Target, a YiiX/YebB-like N1pC/P60 family cysteine hydrolase from Romboutsia: MMPTDQDLKEKGITTKGGYPTRKGTILVTKAFGVTSLTGHAGIVYNSNTSIESFPKIFSPKGQDGVYSYPNDWNTRYSSGYGVNVRGTSQAQDNDAADYSYRRFQERKPYNWTFTDTENGAKFYCSQLVYKAFKVMNGVNINHNGGIVYPMDLVNSSNTYIVWSK

Starting binder, a nanobody: QVKLEESGGGLVQAGGSLRLSCAASGSTSSISAIGWFRQAPGKEREFVADIYWSTGSTYYADSVKGRFTIYRDNYKNTVYLQMNSLKPEDTAVYYCNARVGDSLETYWGQGTQVTVSS

Predicted complex (target, then binder):
């Protein structure tokens, strides 16, 4: 289902609201085109931190796979989206973010096999987010199936936009 | 500041069972999750299981799924790891780990040795 202004208002959220600091909000950008995914995705862990998975050579911190980064996409990228999953509570969203944190703690490596979306041992950016919500909440946010493109997380009927630039 | 004390380790035959305990004390009201890790000699510490405070949801490493069960005491800040059908490969020092709120810092216990003989 596409997000409506009424959906956003009902939750006290706007697409032009402040930059996302809510644990479990998904971040997406198209301004990161170094892989065939044509974008990047991550999950907000707290106001200062997002959990993301980069190939080592493209990581701002030189870290392969799942790692923590500043929650600063408003300044890091020229464009971006913050989206929330429909029908999940804050507690369920916390679980998804915490799933991602554990993968960072385990130092799970980057997954270059983009069709391998169900792998629990290695993760590409949007796959990590997809897996977090599927595993912990039973919610599928991969709008088309197959490769989890970052923009599929935005275009999913199971998500709505709370921030964009 | 959260303090964690593990107990319940020991020597057990393959196929046997043990129950580990992780007792949390100190500033426990903000614990968001407690999990277990293990470290065998010469290996990196590996994730075993998590229990999440607000939902009661659990998550298990594939190597222990179906054999291990993590749960908490409703009245205590204590988490248990029930380990059934133990294998020699489960031999390790088991550590509990607490996450507090949305902090990136976590707290570790001192560990308890589990040895599974064939």
């Amino acid at each position: 289902m596409m997000p409506t202004d009424q959906d956003l208002k009902e939750k006290g959220i706007t697409t032009k609201g402040g930059y996302p600091t809510r644990k479990g909000t998904i971040l997406v950008t198209k301004a990161f085109g170094v892989t065939s995914l044509t974008g990047h995705a991550g999950i907000v862990y707290n106001s200062n931190t997002s959990i993301e998975s980069f190939p080592k050579i493209f990581s701002p911190k030189g870290q392969d796979g799942v790692y923590s980064y500043p929650n600063d996409w408003n300044t890091r990228y020229s464009s971006g989206y913050g989206v929330n999953v429909r029908g999940t509570s804050q507690a369920q969203d916390n679980d998804a973010a915490d799933y991602s944190y554990r993968r960072f703690q385990e130092r799970k490596p980057y997954n270059w096999t983009f069709t391998d979306t169900e792998n629990g041992a290695k993760f590409y950016c949007s796959q990590l987010v997809y897996k977090a919500f599927k595993v912990m909440n039973g919610v599928n946010i991969n709008h088309n199936g197959g490769i989890v493109y970052p923009m599929d997380l935005v275009n999913s009927s199971n998500t709505y936009i709370v921030w964009s630039k | 500041q959260v303090k964690l004390e593990e107990s319940g380790g020991g020597l057990v035959q393959a196929g046997g069972s043990l129950r580990l305990s992780c007792a949390a004390s100190g500033s426990t009201s903000s614990i968001s999750a407690i999990g277990w890790f293990r470290q065998a000699p010469g290996k990196e510490r590996e994730f075993v299981a998590d229990i999440y405070w607000s939902t009661g949801s659990t998550y298990y490493a594939d190597s222990v799924k179906g054999r291990f069960t993590i749960y908490r005491d409703n009245y205590k800040n204590t988490v248990y790891l029930q380990m059934n059908s133990l294998k020699p490969e489960d031999t390790a020092v088991y550590y509990c780990n607490a996450r507090v709120g949305d902090s990136l810092e976590t707290y570790w216990g001192q560990g308890t040795q589990v040895t599974v003989s064939s």

The site centres on a helical stretch of the target from A91 to E106, which includes D95, D98, Y99, Y101 and R102. It also takes in helical V135 to N137, strand residues Y45, N46, T49 and S68, and K23 in a loop. Numbering runs sequentially along each chain, not by an antibody scheme.

Every structure and every change in binding here is computed, not measured. Each variant makes one swap in the running best, initially the starting binder, and is compared with it.

## T106Y

Q: Binder T106, in CDR3, rests against target Y101. Is T106Y predicted to reduce affinity?

A: Yes, sharply. The variant has no reliable docked structure. A tyrosine ring may need more room than this spot offers.

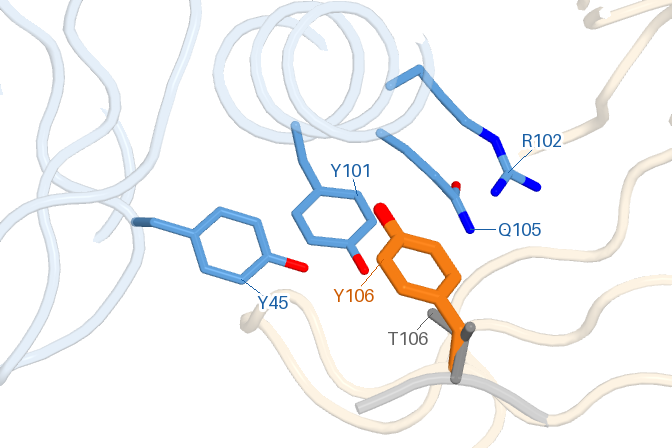
T106Y overlaid on the earlier pose, with the old side chain gray, the new one orange and target Y45, Y101, R102 and Q105 blue. The close-ups each come from a single predicted structure, whose polar contacts are dashed; some don't hold up in repeat predictions, and the text doesn't count them.

## T55N

Q: Binder T55, in CDR2, touches target A91 and hydrogen-bonds to D95. Does T55N strengthen or weaken the modelled complex?

A: It weakens it greatly, and the binder's placement becomes uncertain. Asparagine can also donate hydrogen bonds, but its shape may fit poorly here.

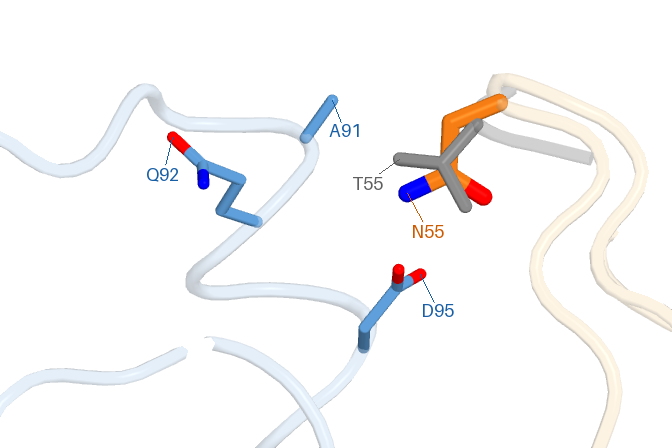
T55N overlaid on the earlier pose, near target A91, Q92 and D95.

## Y59R

Q: Binder Y59, in CDR2, lies against target Y99, R103 and V135. Is the prediction for Y59R better, worse or a tie?

A: Far worse, with no dependable pose. The swap removes a ring from a partly hydrophobic patch, and the positive charge may clash with target R103.

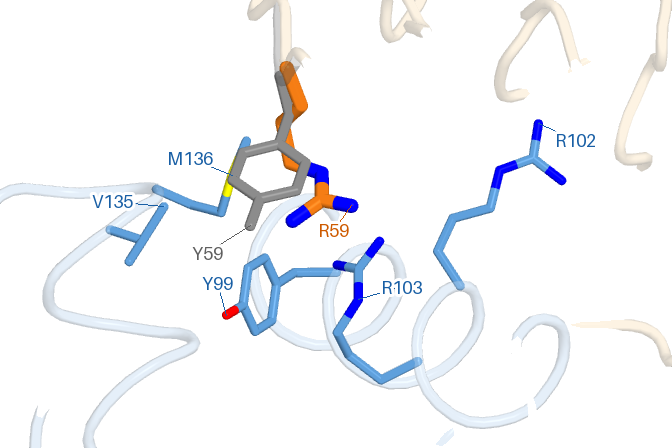
Y59R overlaid on the earlier pose, among target Y99, R102, R103, V135 and M136.

## G35P

Q: Binder G35, in CDR1, only grazes target R102. Is G35P expected to disrupt association?

A: Yes, severely, and no convincing complex emerges. So slight a contact explains little. Proline restricts the backbone and may distort the nanobody itself.

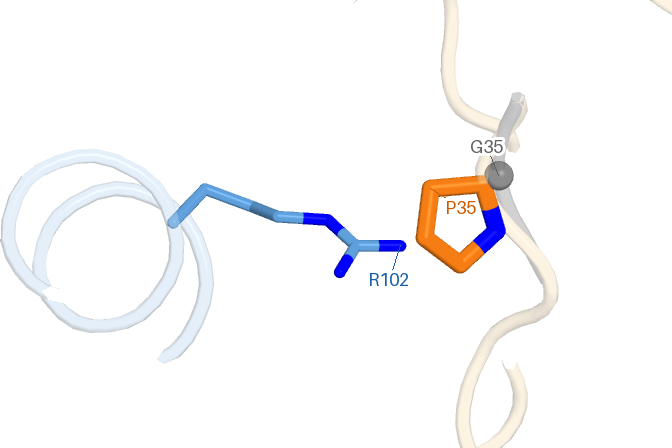
G35P overlaid on the earlier pose, beside target R102.

## T55R

Q: Binder T55 sits by target A91 and bonds to D95. Is T55R favourable or unfavourable for predicted binding?

A: Neither; it looks neutral and is not kept. Arginine touches target A91 and Q92, forms a salt bridge with D95, and hydrogen-bonds to N137 and the M136 backbone. Gains and losses elsewhere may even things out: binder S54 now bonds to target D95, for instance, while binder Y52 leaves it.

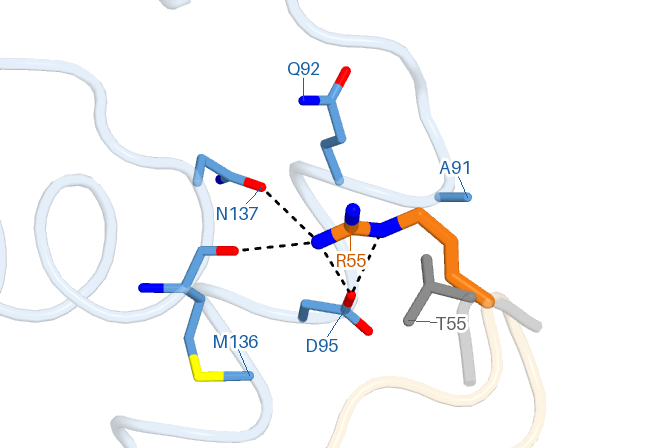
T55R with target A91, Q92, D95, M136 and N137.

## D102V

Q: Binder D102, in CDR3, touches target K23 and N46, making a backbone hydrogen bond to the latter. Does D102V lower the computed affinity?

A: Yes, by a wide margin. Valine keeps those contacts, but hydrogen bonds from binder S57 to target D95 and binder S103 to target Y45 disappear. A nonpolar group probably suits the lysine and asparagine neighbours poorly.

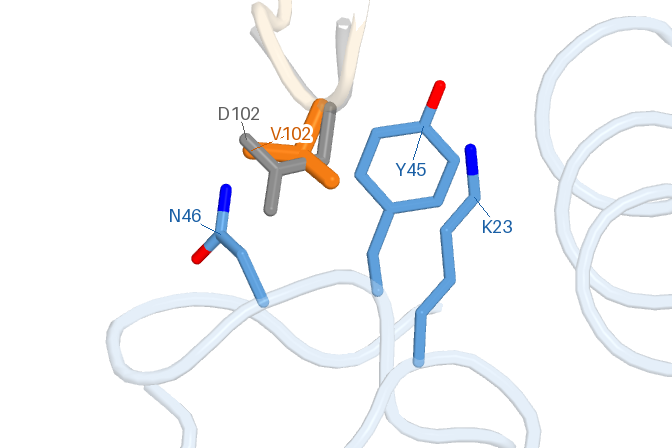
D102V with target K23, Y45 and N46.

## Y59E

Q: The ring of binder Y59 meets target Y99, R103 and V135. Is Y59E predicted to strengthen or weaken the complex?

A: It weakens it heavily, leaving no trustworthy pose. Since both charges fare badly here, the lost ring is a likelier cause than repulsion from target R103.

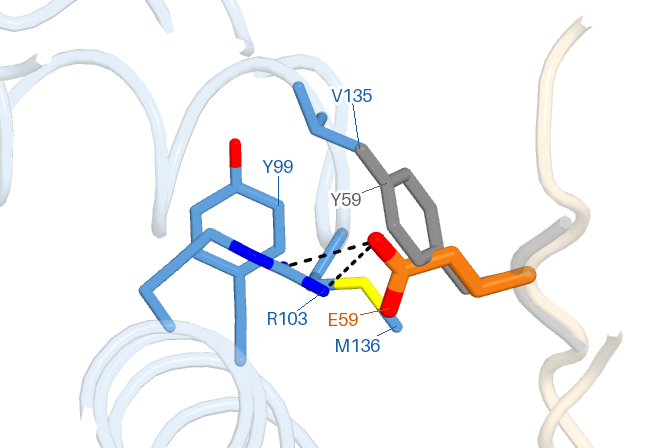
Y59E with target Y99, R103, V135 and M136.

## L104T

Q: Binder L104, in CDR3, nestles among target Y45, T49 and Y101, with a backbone hydrogen bond to Y101. Does L104T come out better, worse or tied in the model?

A: Much worse. Threonine keeps the same partners, though binder S103 loses its bond to target Y45. The smaller, more polar side chain probably fills the space by the tyrosines less well.

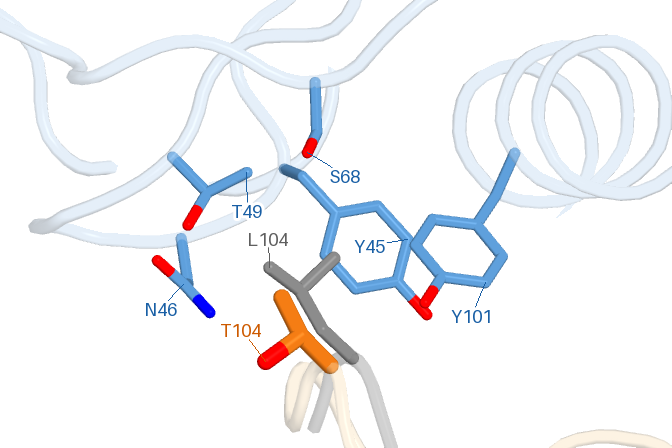
L104T with target Y45, N46, T49, S68 and Y101.

## L104W

Q: Binder L104 occupies the space by target Y45, T49 and Y101. Does L104W disrupt the predicted association?

A: Yes, badly, and the binder finds no settled position. Tryptophan is probably too bulky. Together with threonine, it suggests a need for a medium-sized hydrophobic residue.

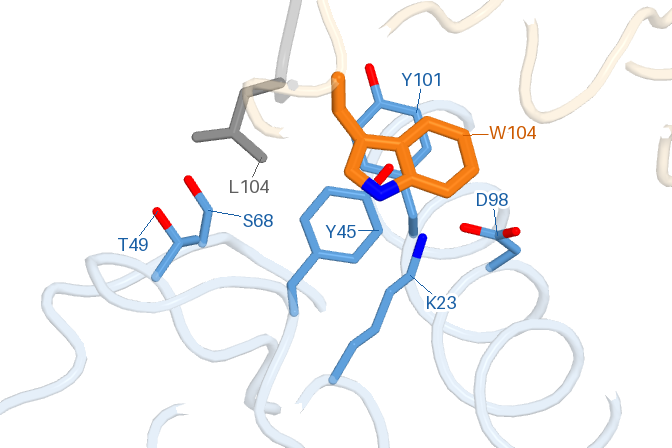
L104W overlaid on the earlier pose, near target K23, Y45, T49, S68, D98 and Y101.

## D50W

Q: Binder D50, in CDR2, forms a salt bridge with target R102. Is D50W expected to be favourable or unfavourable for binding?

A: Strongly unfavourable, with no credible pose. The swap removes the arginine's charge partner and adds bulk, and either could be responsible.

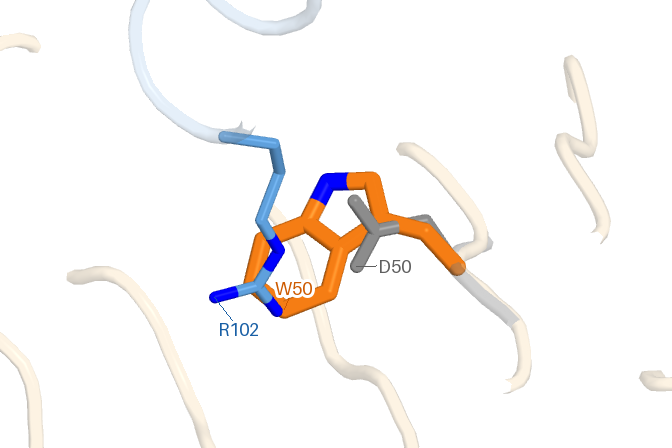
D50W overlaid on the earlier pose, beside target R102.

## D102N

Q: Binder D102 lies against target K23 and bonds through its backbone to N46. Does D102N reduce the predicted affinity?

A: No, it leaves it about as is, and the running best stands. Asparagine keeps the backbone bond and hydrogen-bonds to target K23. Set beside valine, this suggests that polarity or shape matters more than charge here.

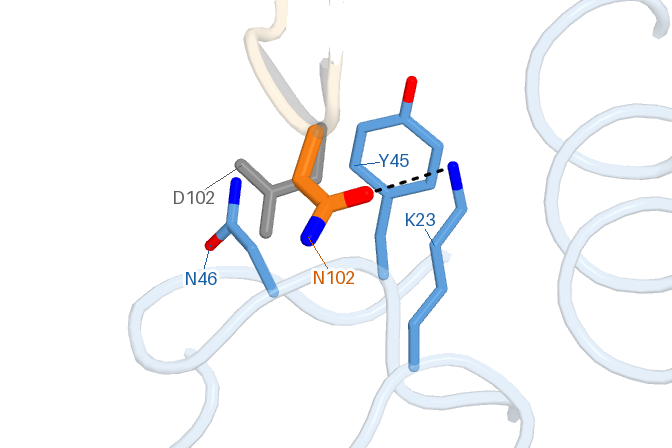
D102N with target K23, Y45 and N46.

## S57R

Q: Binder S57, in CDR2, hydrogen-bonds to target D95. Does S57R strengthen or weaken the computed complex?

A: It weakens it substantially. Arginine touches target M136 and bonds to its backbone, but gives up D95. It may be too long to engage that nearby acid.

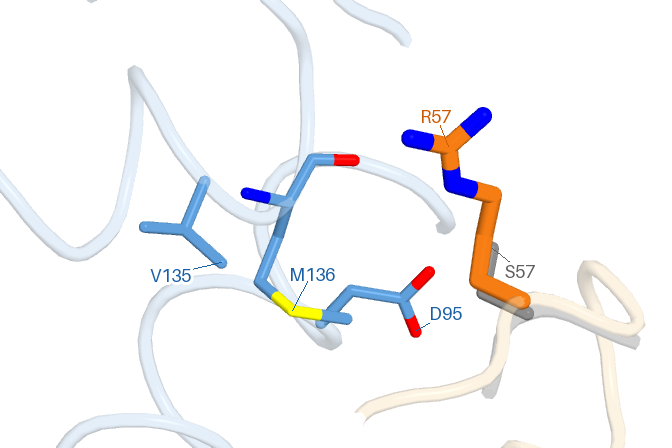
S57R with target D95, V135 and M136.

## S57N

Q: The hydroxyl of binder S57 is a partner for target D95. Is S57N predicted to be better, worse or a tie?

A: Better, and this variant becomes the running best. Asparagine keeps a hydrogen bond to target D95 and adds one to the M136 backbone. Its short amide seems able to bridge them, where serine and arginine each reach only one.

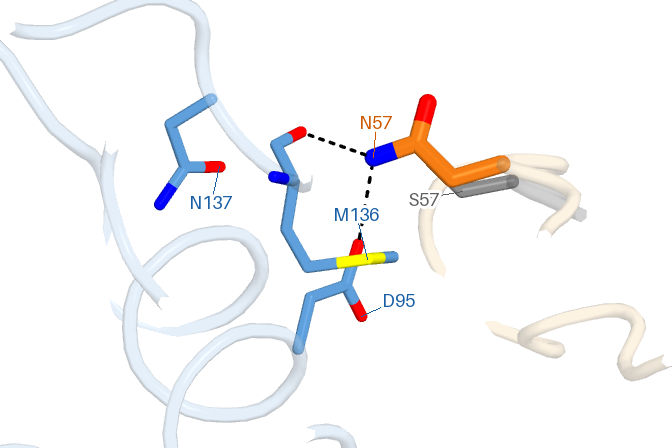
S57N with target D95, M136 and N137.

## S103W

Q: Binder S103, in CDR3, makes a backbone hydrogen bond to target Y45. Does S103W disrupt association in the model?

A: Yes, drastically, and the docking becomes unreliable. A large ring may stop the loop from lying against the target's strand.

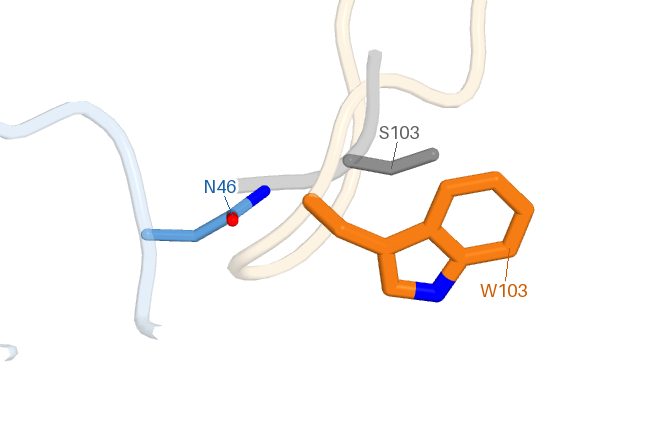
S103W overlaid on the earlier pose, near target N46.

## S103Y

Q: Binder S103 meets target Y45 through a backbone bond. Is S103Y favourable or unfavourable for modelled binding?

A: Unfavourable, though less so than tryptophan. The bond is gone and tyrosine merely brushes target Y45. Both rings seem to add bulk without finding a useful surface.

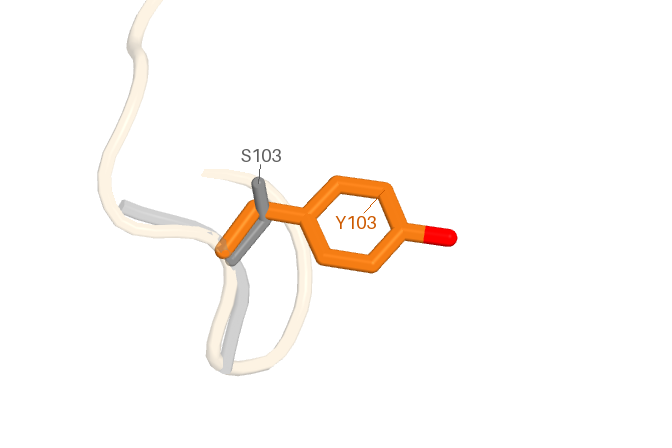
S103Y, with no target residue close enough to be drawn.

## R99Y

Q: In the running best, binder R99 of CDR3 lies across target D98, Y101 and R102. It forms a salt bridge with D98 but sits near the like charge of R102. Is R99Y expected to reduce affinity?

A: Yes, steeply. Tyrosine keeps those neighbours and hydrogen-bonds to target Y45, but binder G101, D102 and S103 lose contacts with target K23, N46 and Y45, respectively. The rigid ring may displace the loop.

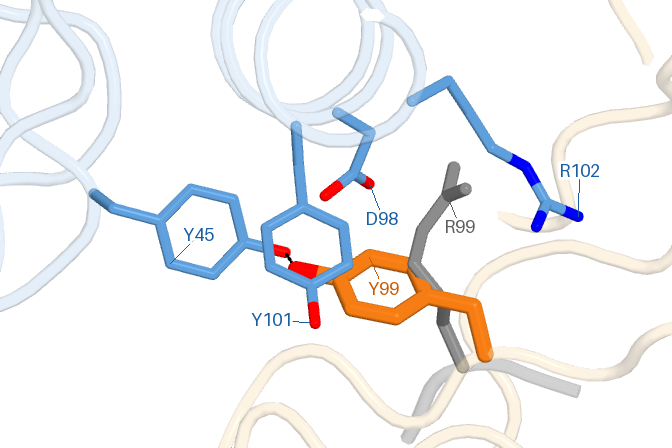
R99Y with target Y45, D98, Y101 and R102.

## R99I

Q: Binder R99 touches target Y101, pairs with D98 and faces the positive R102. Does R99I strengthen or weaken the predicted complex?

A: It strengthens it, and R99I joins S57N in the running best. Isoleucine still touches all three, although the salt bridge and the bond from binder S103 to target Y45 are lost. Relief from repulsion probably helps, but tyrosine removes the charge too, so isoleucine's compact shape seems to matter as well.

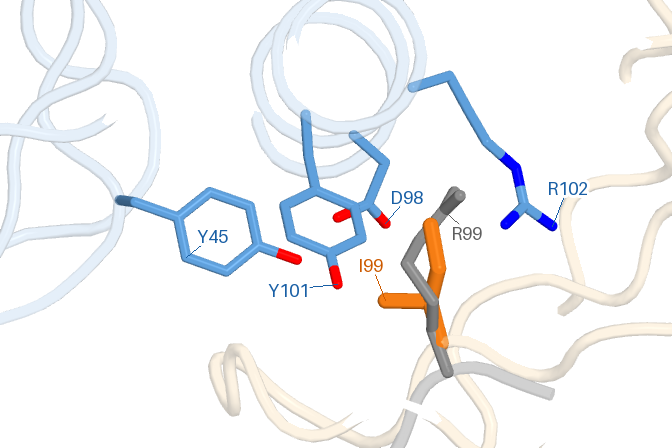
R99I with target Y45, D98, Y101 and R102.

## Y52D

Q: Binder Y52, in CDR2, covers target D95, D98 and M136. Is the computed result for Y52D better, worse or a tie?

A: A tie, so it is not adopted. The binder docks differently, with the aspartate hydrogen-bonding to target Q105. The result therefore does not show that an acid is tolerated beside target D95 and D98.

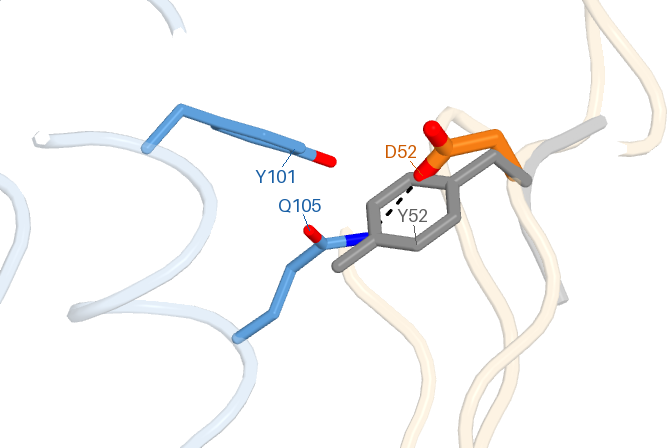
Y52D with target Y101 and Q105, the old binder overlaid on the new pose.

## The resulting design

The best design overall carries S57N and R99I. It is predicted to bind far better than the start, with a confidently modelled interface.

Its sequence: QVKLEESGGGLVQAGGSLRLSCAASGSTSSISAIGWFRQAPGKEREFVADIYWSTGNTYYADSVKGRFTIYRDNYKNTVYLQMNSLKPEDTAVYYCNAIVGDSLETYWGQGTQVTVSS

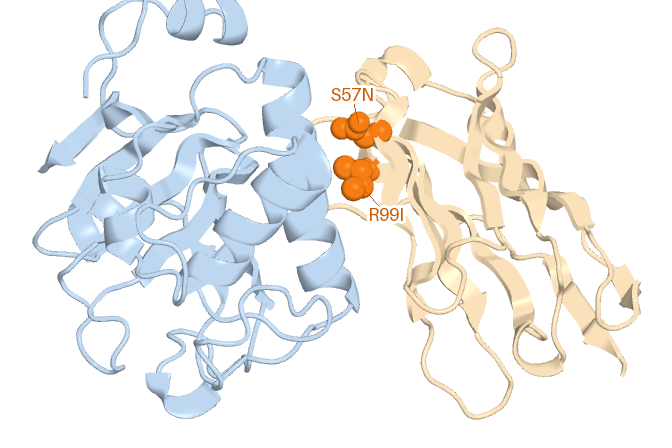
The whole final complex, target pale blue and binder pale orange, with the changed side chains, N57 and I99, as orange spheres.

## What this target wants

Around target D95, the predictions favor hydrogen-bond donors with the right reach. Asparagine at binder 57 links D95 to the M136 backbone, whereas arginine overshoots or otherwise misses the acid. At binder 55, threonine and arginine do about equally well, but asparagine does poorly.

Target R102 is met by binder D50 and N97 and flanked by framework F37 and F47. Of these only D50 is tested, and the predictions favor keeping it. Nearby, they favor a compact hydrophobic residue at binder 99 and leucine at 104, both against target Y101, and the tyrosine at binder 59 against target Y99 and V135. Toward target K23 and N46, they favor a small polar residue at binder 102, charged or not.

The predictions argue against large rings at binder 50, 99, 103, 104 and 106, a charge at 59, valine at 102, threonine at 104 and proline at 35.